User: The target is a bacterial PD(D/E)XK endonuclease domain-containing protein.

Target sequence: MEFRDSASYGKRQEYIAVAELLKHNFDVYMTLVDDQGIDCVIRINHTRYLDVQIKARSKQAIPKDWAYYPRLQVPEGRNNHFFILYSEGANSYWTFPSSDIIRLANEQGTNVSMNRTGDNAGKYAIRAAGYSTVNDKCTPFPRFDKYRDENGFALIK

Starting binder sequence: MKAKIYIYKTPTGNFIIDIKYNGKQLILPLPGNSLEEVKEIAKQFAEVFLKTGIEAEIEEFEI

Predicted starting complex, target first:
Amino acid sequence: MEFRDSASYGKRQEYIAVAELLKHNFDVYMTLVDDQGIDCVIRINHTRYLDVQIKARSKQAIPKDWAYYPRLQVPEGRNNHFFILYSEGANSYWTFPSSDIIRLANEQGTNVSMNRTGDNAGKYAIRAAGYSTVNDKCTPFPRFDKYRDENGFALIK
Amino acid sequence: MKAKIYIYKTPTGNFIIDIKYNGKQLILPLPGNSLEEVKEIAKQFAEVFLKTGIEAEIEEFEI
């Protein structure tokens, strides 16, 4: 089966991540307009709502980019904003509190960085897994295991 | 418990995928997709559940 274009396929991969949230019994509300960088809202209780941005990388991307998430607009000063990163190629999810992304970008050697110049100045990038051309395998970096899969979903509270 | 994944065909020929699990629901309108594309998409959603041993069924309907 052929899918239409890569943008349409990529958007569907984001919905796969939402279905994963549904499977984990989260109360998920999808946004109708994509104007705030918020793909869904997770309701924890009547006074606590979490803004979630989802980024997905499909196997249709080149293998070295299967778990590379560039140009992230990460809001500052938020304790209720998360990124959920999905990689089809690594068969993994990562859930990052936005404050953790900012902190990791300020540490050396974390695979999280912030662009300092150009049109993307102030935007973040995360590489969550490494691709081996020898093994044709995308392997999650152990340093992010606390954000990965069940460990990461447990941070949503 | 079991995931239910429904494919609905509307009178205008558009498709909707409706996923129900544990009292929760996710509805995805898929305008412009063919039935074959929608079936493949539904299989991807079923795999979200099946990969962890949760039964998932796909059913097709017209409305």

Advisor: All structures and outcomes here come from computation, not from experiment.

User: Is the binder mutant combining Ile41 to Val, Phe45 to Glu and Val48 to Met a downgrade from the starting design, our reference?

Advisor: Yes, a large predicted downgrade. All three positions lie on the binder's helix. Ile41 packs against the target's Phe3 and Arg12, Phe45 against its Tyr15, Ile16 and Ala19, and Val48 against its Ile16, Ala19, Glu20 and Lys23. The mutant cannot be placed on the target with confidence. Burying a charged glutamate in that hydrophobic patch is a plausible cause, but no substitution can be singled out.

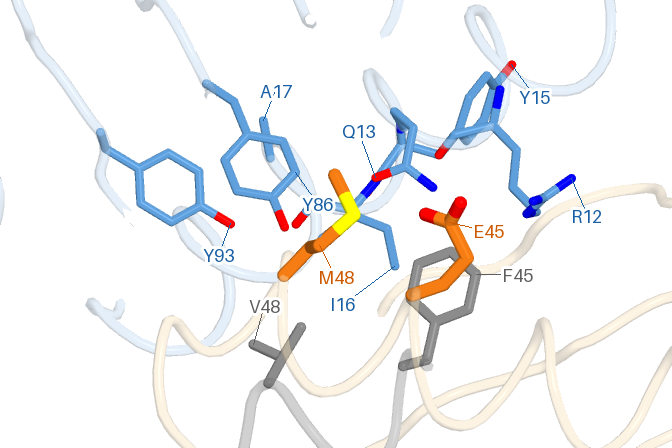
Val48 to Met and Phe45 to Glu, laid onto the earlier pose near target Arg12, Tyr15 and Ile16, with old side chains gray, new ones orange and target residues blue. Here and below, any dashes link polar atoms that lie close in one sampled model; the text follows the consensus of the predictions, so the two can differ.

User: Would Thr10 to Leu be an affinity-maturing change?

Advisor: No, predicted affinity stays flat. Neither side chain at this first-strand position keeps steady contact with the target. Elsewhere, the hydrogen bond from binder Gln44 to target Arg12 disappears at no evident cost.

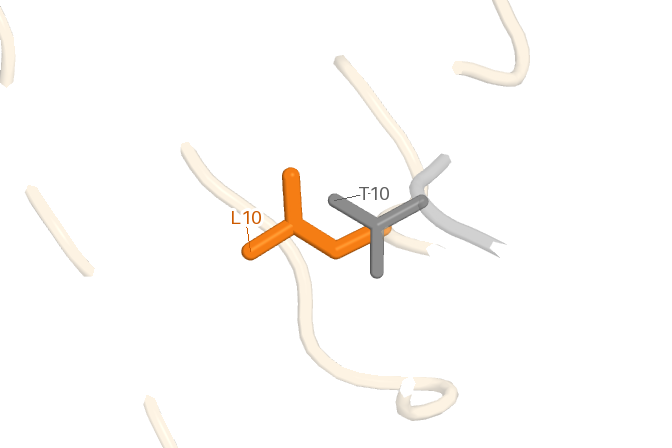
Thr10 to Leu, with no target residue close enough to be drawn.

User: Characterise the binding outcome of Glu37 to Gly.

Advisor: Binding is predicted to be unchanged. Glu37, in the binder's helix, rests against the target's terminal Met1. Glycine gives up that contact, and the bond from binder Gln44 to target Arg12 is again absent, so neither seems to contribute much.

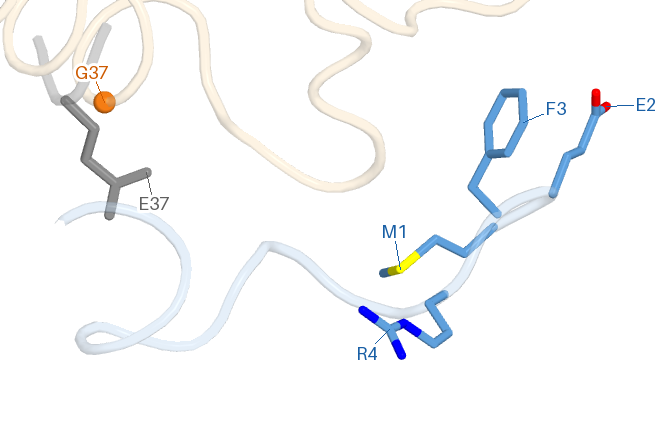
Glu37 to Gly beside target Met1, Glu2, Phe3 and Arg4.

User: Is the Phe49 to Trp mutant worth synthesizing if my goal is tighter binding?

Advisor: No, it is expected to bind far worse. Phe49 packs from the binder's helix against the target's Lys23, and with tryptophan no reliable complex emerges. The larger double ring may not fit the space that phenylalanine occupies.

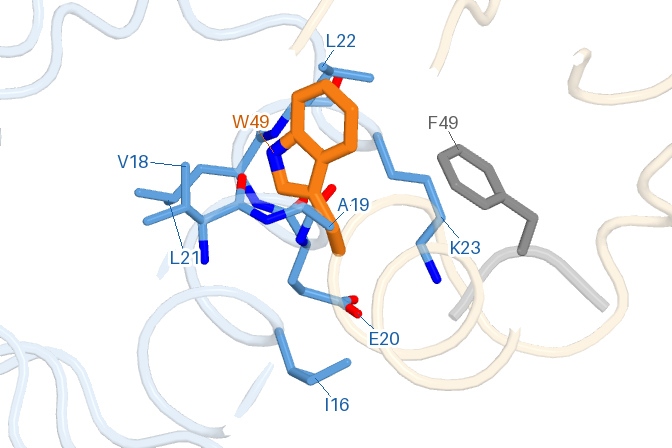
Phe49 to Trp, laid onto the earlier pose near target Ala19, Leu22 and Lys23.

User: Should Glu37 to Tyr be considered a downgrade from the reference?

Advisor: No, essentially a lateral move in the predictions. Position 37 trades the target's Met1 for packing on its Arg12. Binder Ile41 gains target Tyr15, while binder Lys24 leaves target Leu22 and Phe26, and binder Gln44 loses its hydrogen bond. With glutamate, glycine and tyrosine faring alike, position 37 looks tolerant. The starting design remains the reference.

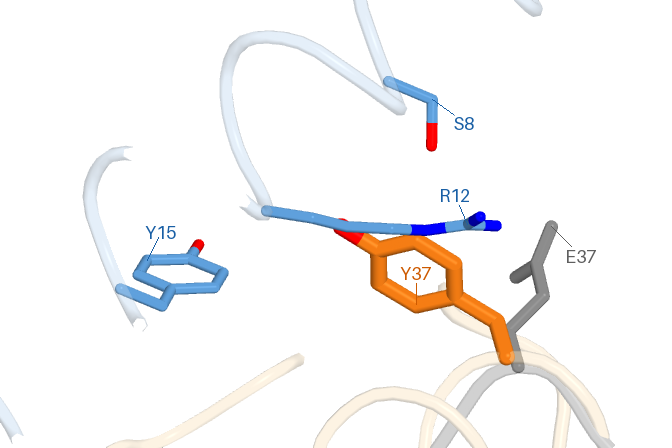
Glu37 to Tyr near target Ser8, Arg12 and Tyr15, with the old binder laid onto the new pose.

User: Does Gln44 to Ala mature affinity?

Advisor: Yes, predicted affinity improves, and this mutant becomes the reference. In the middle of the binder's helix, Gln44 hydrogen-bonds to the target's Arg12, whereas alanine packs on its Ile16. Binder Ile41 shifts from target Arg12 to Tyr15, binder Phe45 lets go of target Ile16, and binder Asn22 settles against target Asn25. A small, helix-friendly methyl group probably suits the hydrophobic Ile16 better than a long polar side chain whose bond already seemed dispensable.

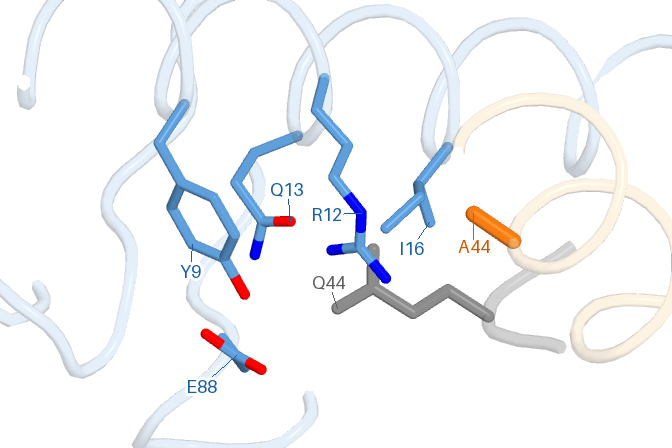
Gln44 to Ala near target Arg12, Gln13 and Ile16.

User: How would you characterise binding after Ala3 to Val?

Advisor: Greatly improved in the predictions, so Val3 joins Ala44 in the reference. Neither alanine nor valine at this first-strand position holds a contact with the target. Elsewhere, binder Tyr21 and Phe49 gain the target's Leu22 and binder Phe45 gains its Val18, although binder Thr52 loses a hydrogen bond to its Lys23. The effect is presumably indirect: valine favors strands and may firm up the fold behind the binding face.

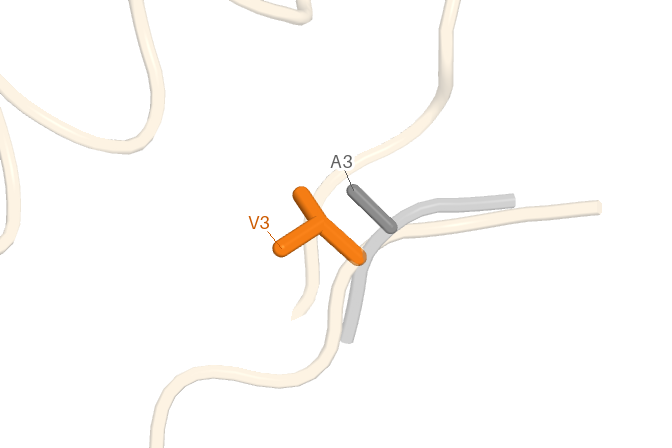
Ala3 to Val, with no target residue near enough to appear.

User: For tighter binding, is Leu28 to Ile worth making?

Advisor: No, it is predicted to bind worse. From the binder's third strand, Leu28 reaches the target's Tyr15 and Met30, while isoleucine keeps only Tyr15. The two are equal in size, but isoleucine branches closer to the backbone, which may fit this spot less well.

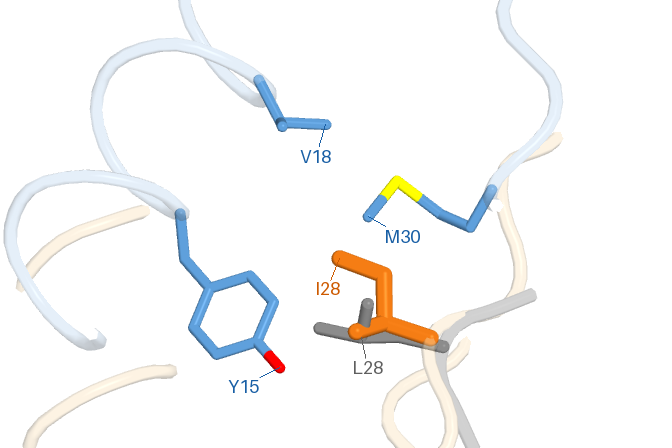
Leu28 to Ile near target Tyr15, Val18 and Met30.

User: Would Leu28 to Asn be a step down from the reference?

Advisor: Yes, a large predicted step down. Leucine's packing on target Tyr15 and Met30 gives way to a complex too uncertain to interpret. Asparagine branches as leucine does but is polar, which suggests that this site needs hydrophobic character as well as shape.

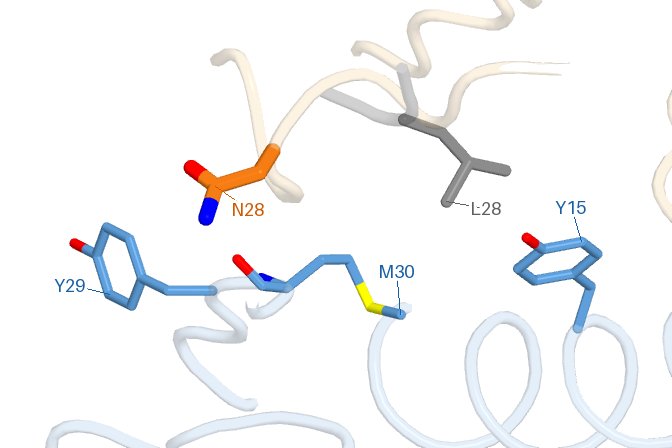
Leu28 to Asn, laid onto the earlier pose near target Tyr15, Tyr29 and Met30.

User: Would Lys20 to Leu, Lys24 to Arg and Leu28 to Ile together mature affinity?

Advisor: No, computed affinity stays about level, and the reference is kept. Position 20, on the binder's second strand, makes no lasting target contact either way. On the third strand, Arg24 retains lysine's salt bridge to target Asp27 and adds a hydrogen bond to the backbone of target Asn25, though it stops packing on target Phe26 and Asp27. Ile28 again misses target Met30, while binder Leu26 and Pro29 gain target Leu22 and Leu32, respectively. Since Ile28 alone is unfavorable, the other substitutions may be compensating.

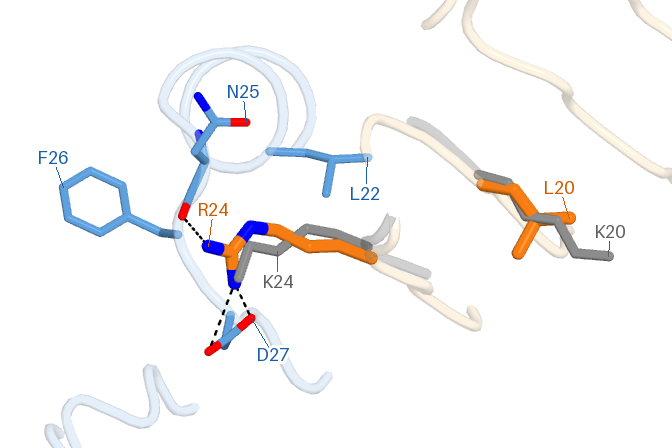
Lys24 to Arg and Lys20 to Leu, shown with target Leu22, Asn25, Phe26 and Asp27.

User: Characterise the outcome of combining Lys24 to Arg, Asn33 to Trp and Thr52 to Ser.

Advisor: Improved predicted binding, and all three carry forward into the reference. Arg24 keeps the salt bridge to target Asp27, bonds to the backbone of target Asn25 and packs on target Leu22. In a binder loop, Asn33 has no stable partner, but tryptophan's broad ring lies against the target's Phe3, Lys11 and Arg12. At the end of the binder's helix, Thr52 only grazes target Lys23, whereas serine packs on it and forms a hydrogen bond. Binder Pro29 also gains a backbone hydrogen bond to target Tyr15. Each substitution could help, but their shares cannot be separated.

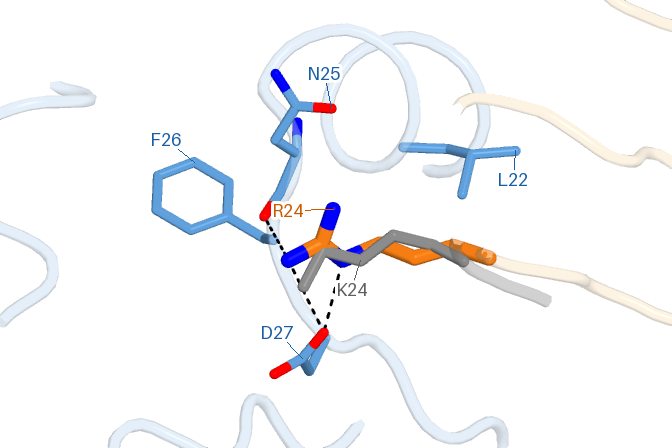
Lys24 to Arg beside target Leu22, Asn25, Phe26 and Asp27.

User: On this new reference, is Leu28 to Ile worth synthesizing?

Advisor: No, it is again predicted to bind worse. Both side chains touch target Tyr15 here, and the differences lie elsewhere. Binder Leu26 loses target Leu22 and Val28, and binder Pro29 loses its hydrogen bond. New contacts near the target's N-terminus, including a salt bridge from binder Glu37 to target Arg4, do not make up for it. Isoleucine may change how the third strand sits against the target.

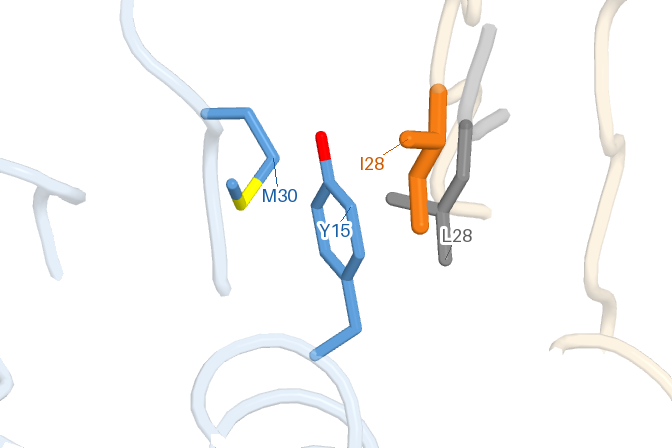
Leu28 to Ile near target Tyr15 and Met30.

User: Should Gly53 to Asn count as a downgrade?

Advisor: Yes, and a large one by prediction. Position 53 lies in the loop after the binder's helix, and neither residue engages the target steadily. Binder Leu26 loses target Leu22 and Val28, and the bond from binder Pro29 to target Tyr15 goes too. The contacts hardly explain so large a drop, but glycine may allow a turn that asparagine makes less easily.

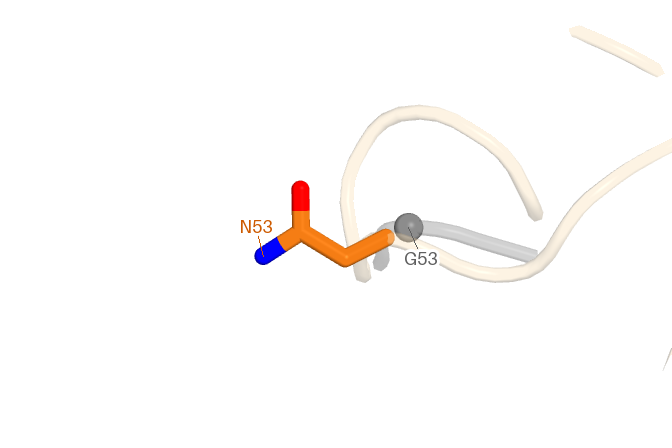
Gly53 to Asn, with no target residue within drawing distance.

User: Is Ser34 to Thr an affinity-maturing substitution?

Advisor: No, modelled affinity holds about steady. Serine, in the loop before the binder's helix, has no regular target contact, and threonine merely brushes target Arg4. The bond from binder Pro29 to target Tyr15 vanishes here as well, so its loss alone is unlikely to explain the poorer mutants.

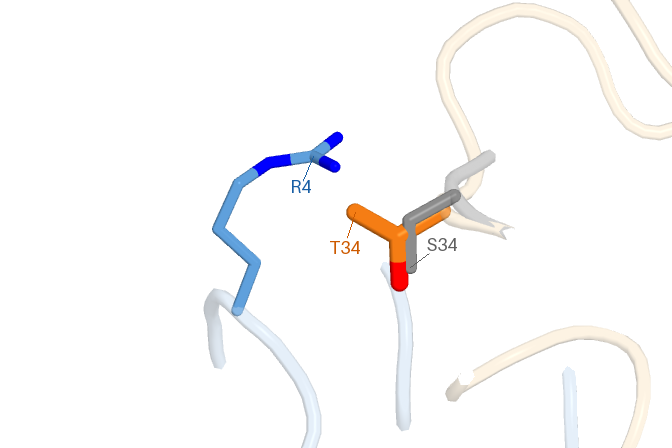
Ser34 to Thr near target Arg4.

User: What is the binding outcome of Ser52 to Gln?

Advisor: Severely impaired binding is predicted. Glutamine still packs on target Lys23 but lacks serine's hydrogen bond to it. Binder Arg24 and Leu26 both leave target Leu22, despite gains around the target's N-terminus. The earlier Thr52 loses the same bond in a much improved mutant, so glutamine's length may matter more than the missing bond.

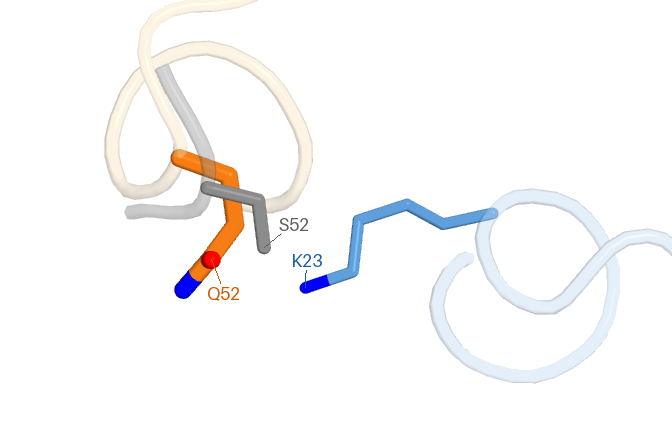
Ser52 to Gln beside target Lys23.

User: If I want tighter binding, should I make Val48 to Ala?

Advisor: No, weaker binding is expected. Val48 packs against the target's Ala19, Glu20 and Lys23. Alanine preserves the backbone hydrogen bond to Lys23 but none of that packing, and binder Phe49 loses target Leu22. Removing two methyl groups probably leaves a gap between the helices.

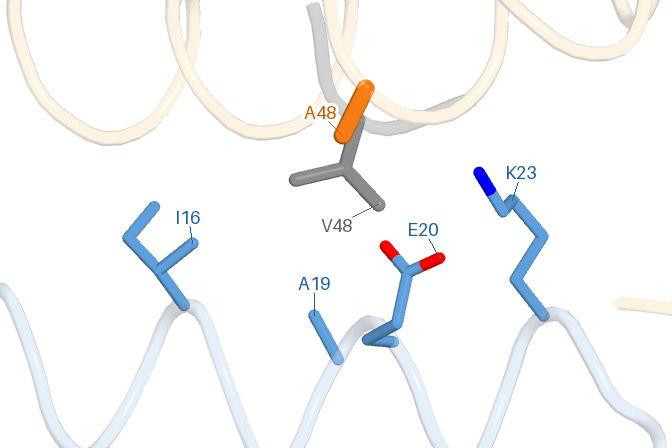
Val48 to Ala near target Ile16, Ala19, Glu20 and Lys23.

User: Is Ala44 to Leu a downgrade from the reference?

Advisor: Yes, a major predicted downgrade. Leucine keeps alanine's contact with target Ile16 and adds target Arg12, and binder Trp33 gains target Ser8 and Tyr15. Farther along, however, binder Arg24 and Leu26 come off target Leu22. Alanine fares better than both glutamine and leucine, which suggests that bulk here keeps the binder from seating closely.

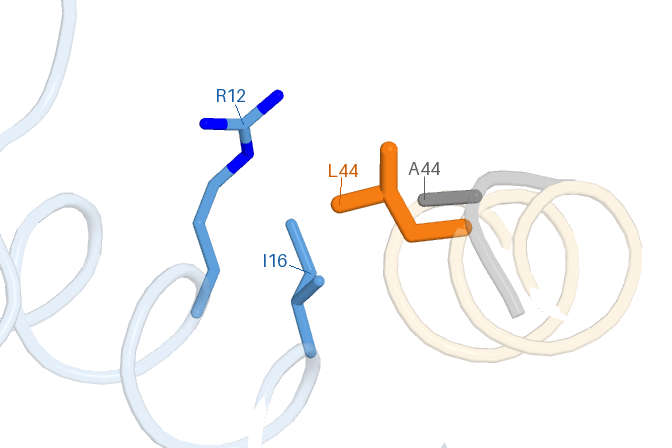
Ala44 to Leu near target Arg12 and Ile16.

User: Would Phe45 to Met, Phe49 to Gln and Ile54 to Thr together mature affinity?

Advisor: No, they sharply erode predicted affinity. In the reference, Phe45 covers target Tyr15 and Ala19, Phe49 covers target Leu22 and Lys23, and the loop residue Ile54 also rests on that lysine. The mutant has no dependable binding arrangement. Losing two aromatic rings and adding two polar groups likely weakens the hydrophobic face, though the blame cannot be apportioned.

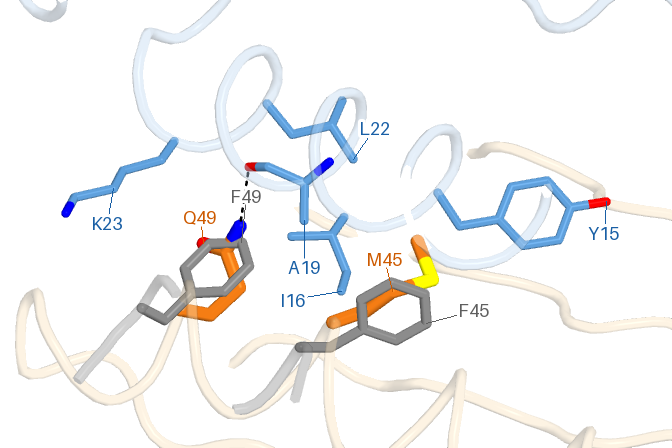
Phe45 to Met and Phe49 to Gln near target Tyr15, Ile16, Ala19, Leu22 and Lys23.

User: Which design is best overall, and what does this target want from a binder?

Advisor: The best carries Ala3 to Val, Lys24 to Arg, Asn33 to Trp, Gln44 to Ala and Thr52 to Ser. It is predicted to bind far better than the start, with a confidently modelled interface.

Final binder sequence: MKVKIYIYKTPTGNFIIDIKYNGRQLILPLPGWSLEEVKEIAKAFAEVFLKSGIEAEIEEFEI

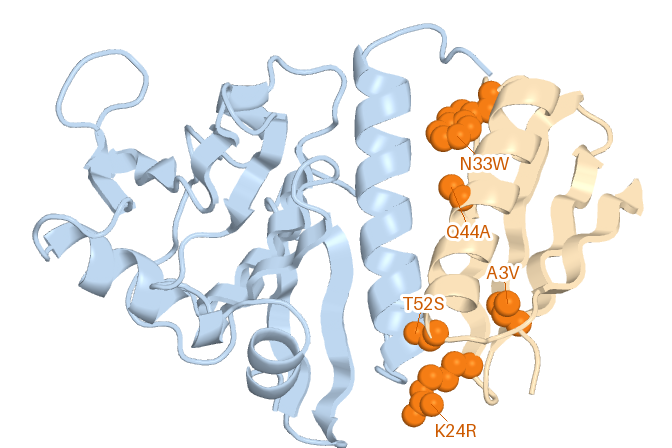
The whole final complex, with the target pale blue, the binder pale orange and side chains that differ from the start as orange spheres.

The predictions favor a closely fitted hydrophobic face against the target helix running from Tyr15 to Lys23. On the binder's helix, that means a small alanine at 44, valine at 48 and phenylalanine at 49, alongside Ile41 and Phe45. On its third strand, it means leucine at 28, alongside Leu26.

Around that core, the favored binder has Arg24 pairing with target Asp27 and Asn25, Trp33 covering target Phe3, Lys11 and Arg12, and a short Ser52 bonding to target Lys23, although these three are supported only as a group. Away from the target, valine at binder position 3 and glycine at 53 are favored, probably for the sake of the fold, while positions 10, 34 and 37 tolerate the substitutions tried.

The predictions disfavor polar or charged replacements in the binder's hydrophobic face, extra bulk at 44, 49 or 52, alanine at 48 and isoleucine at 28.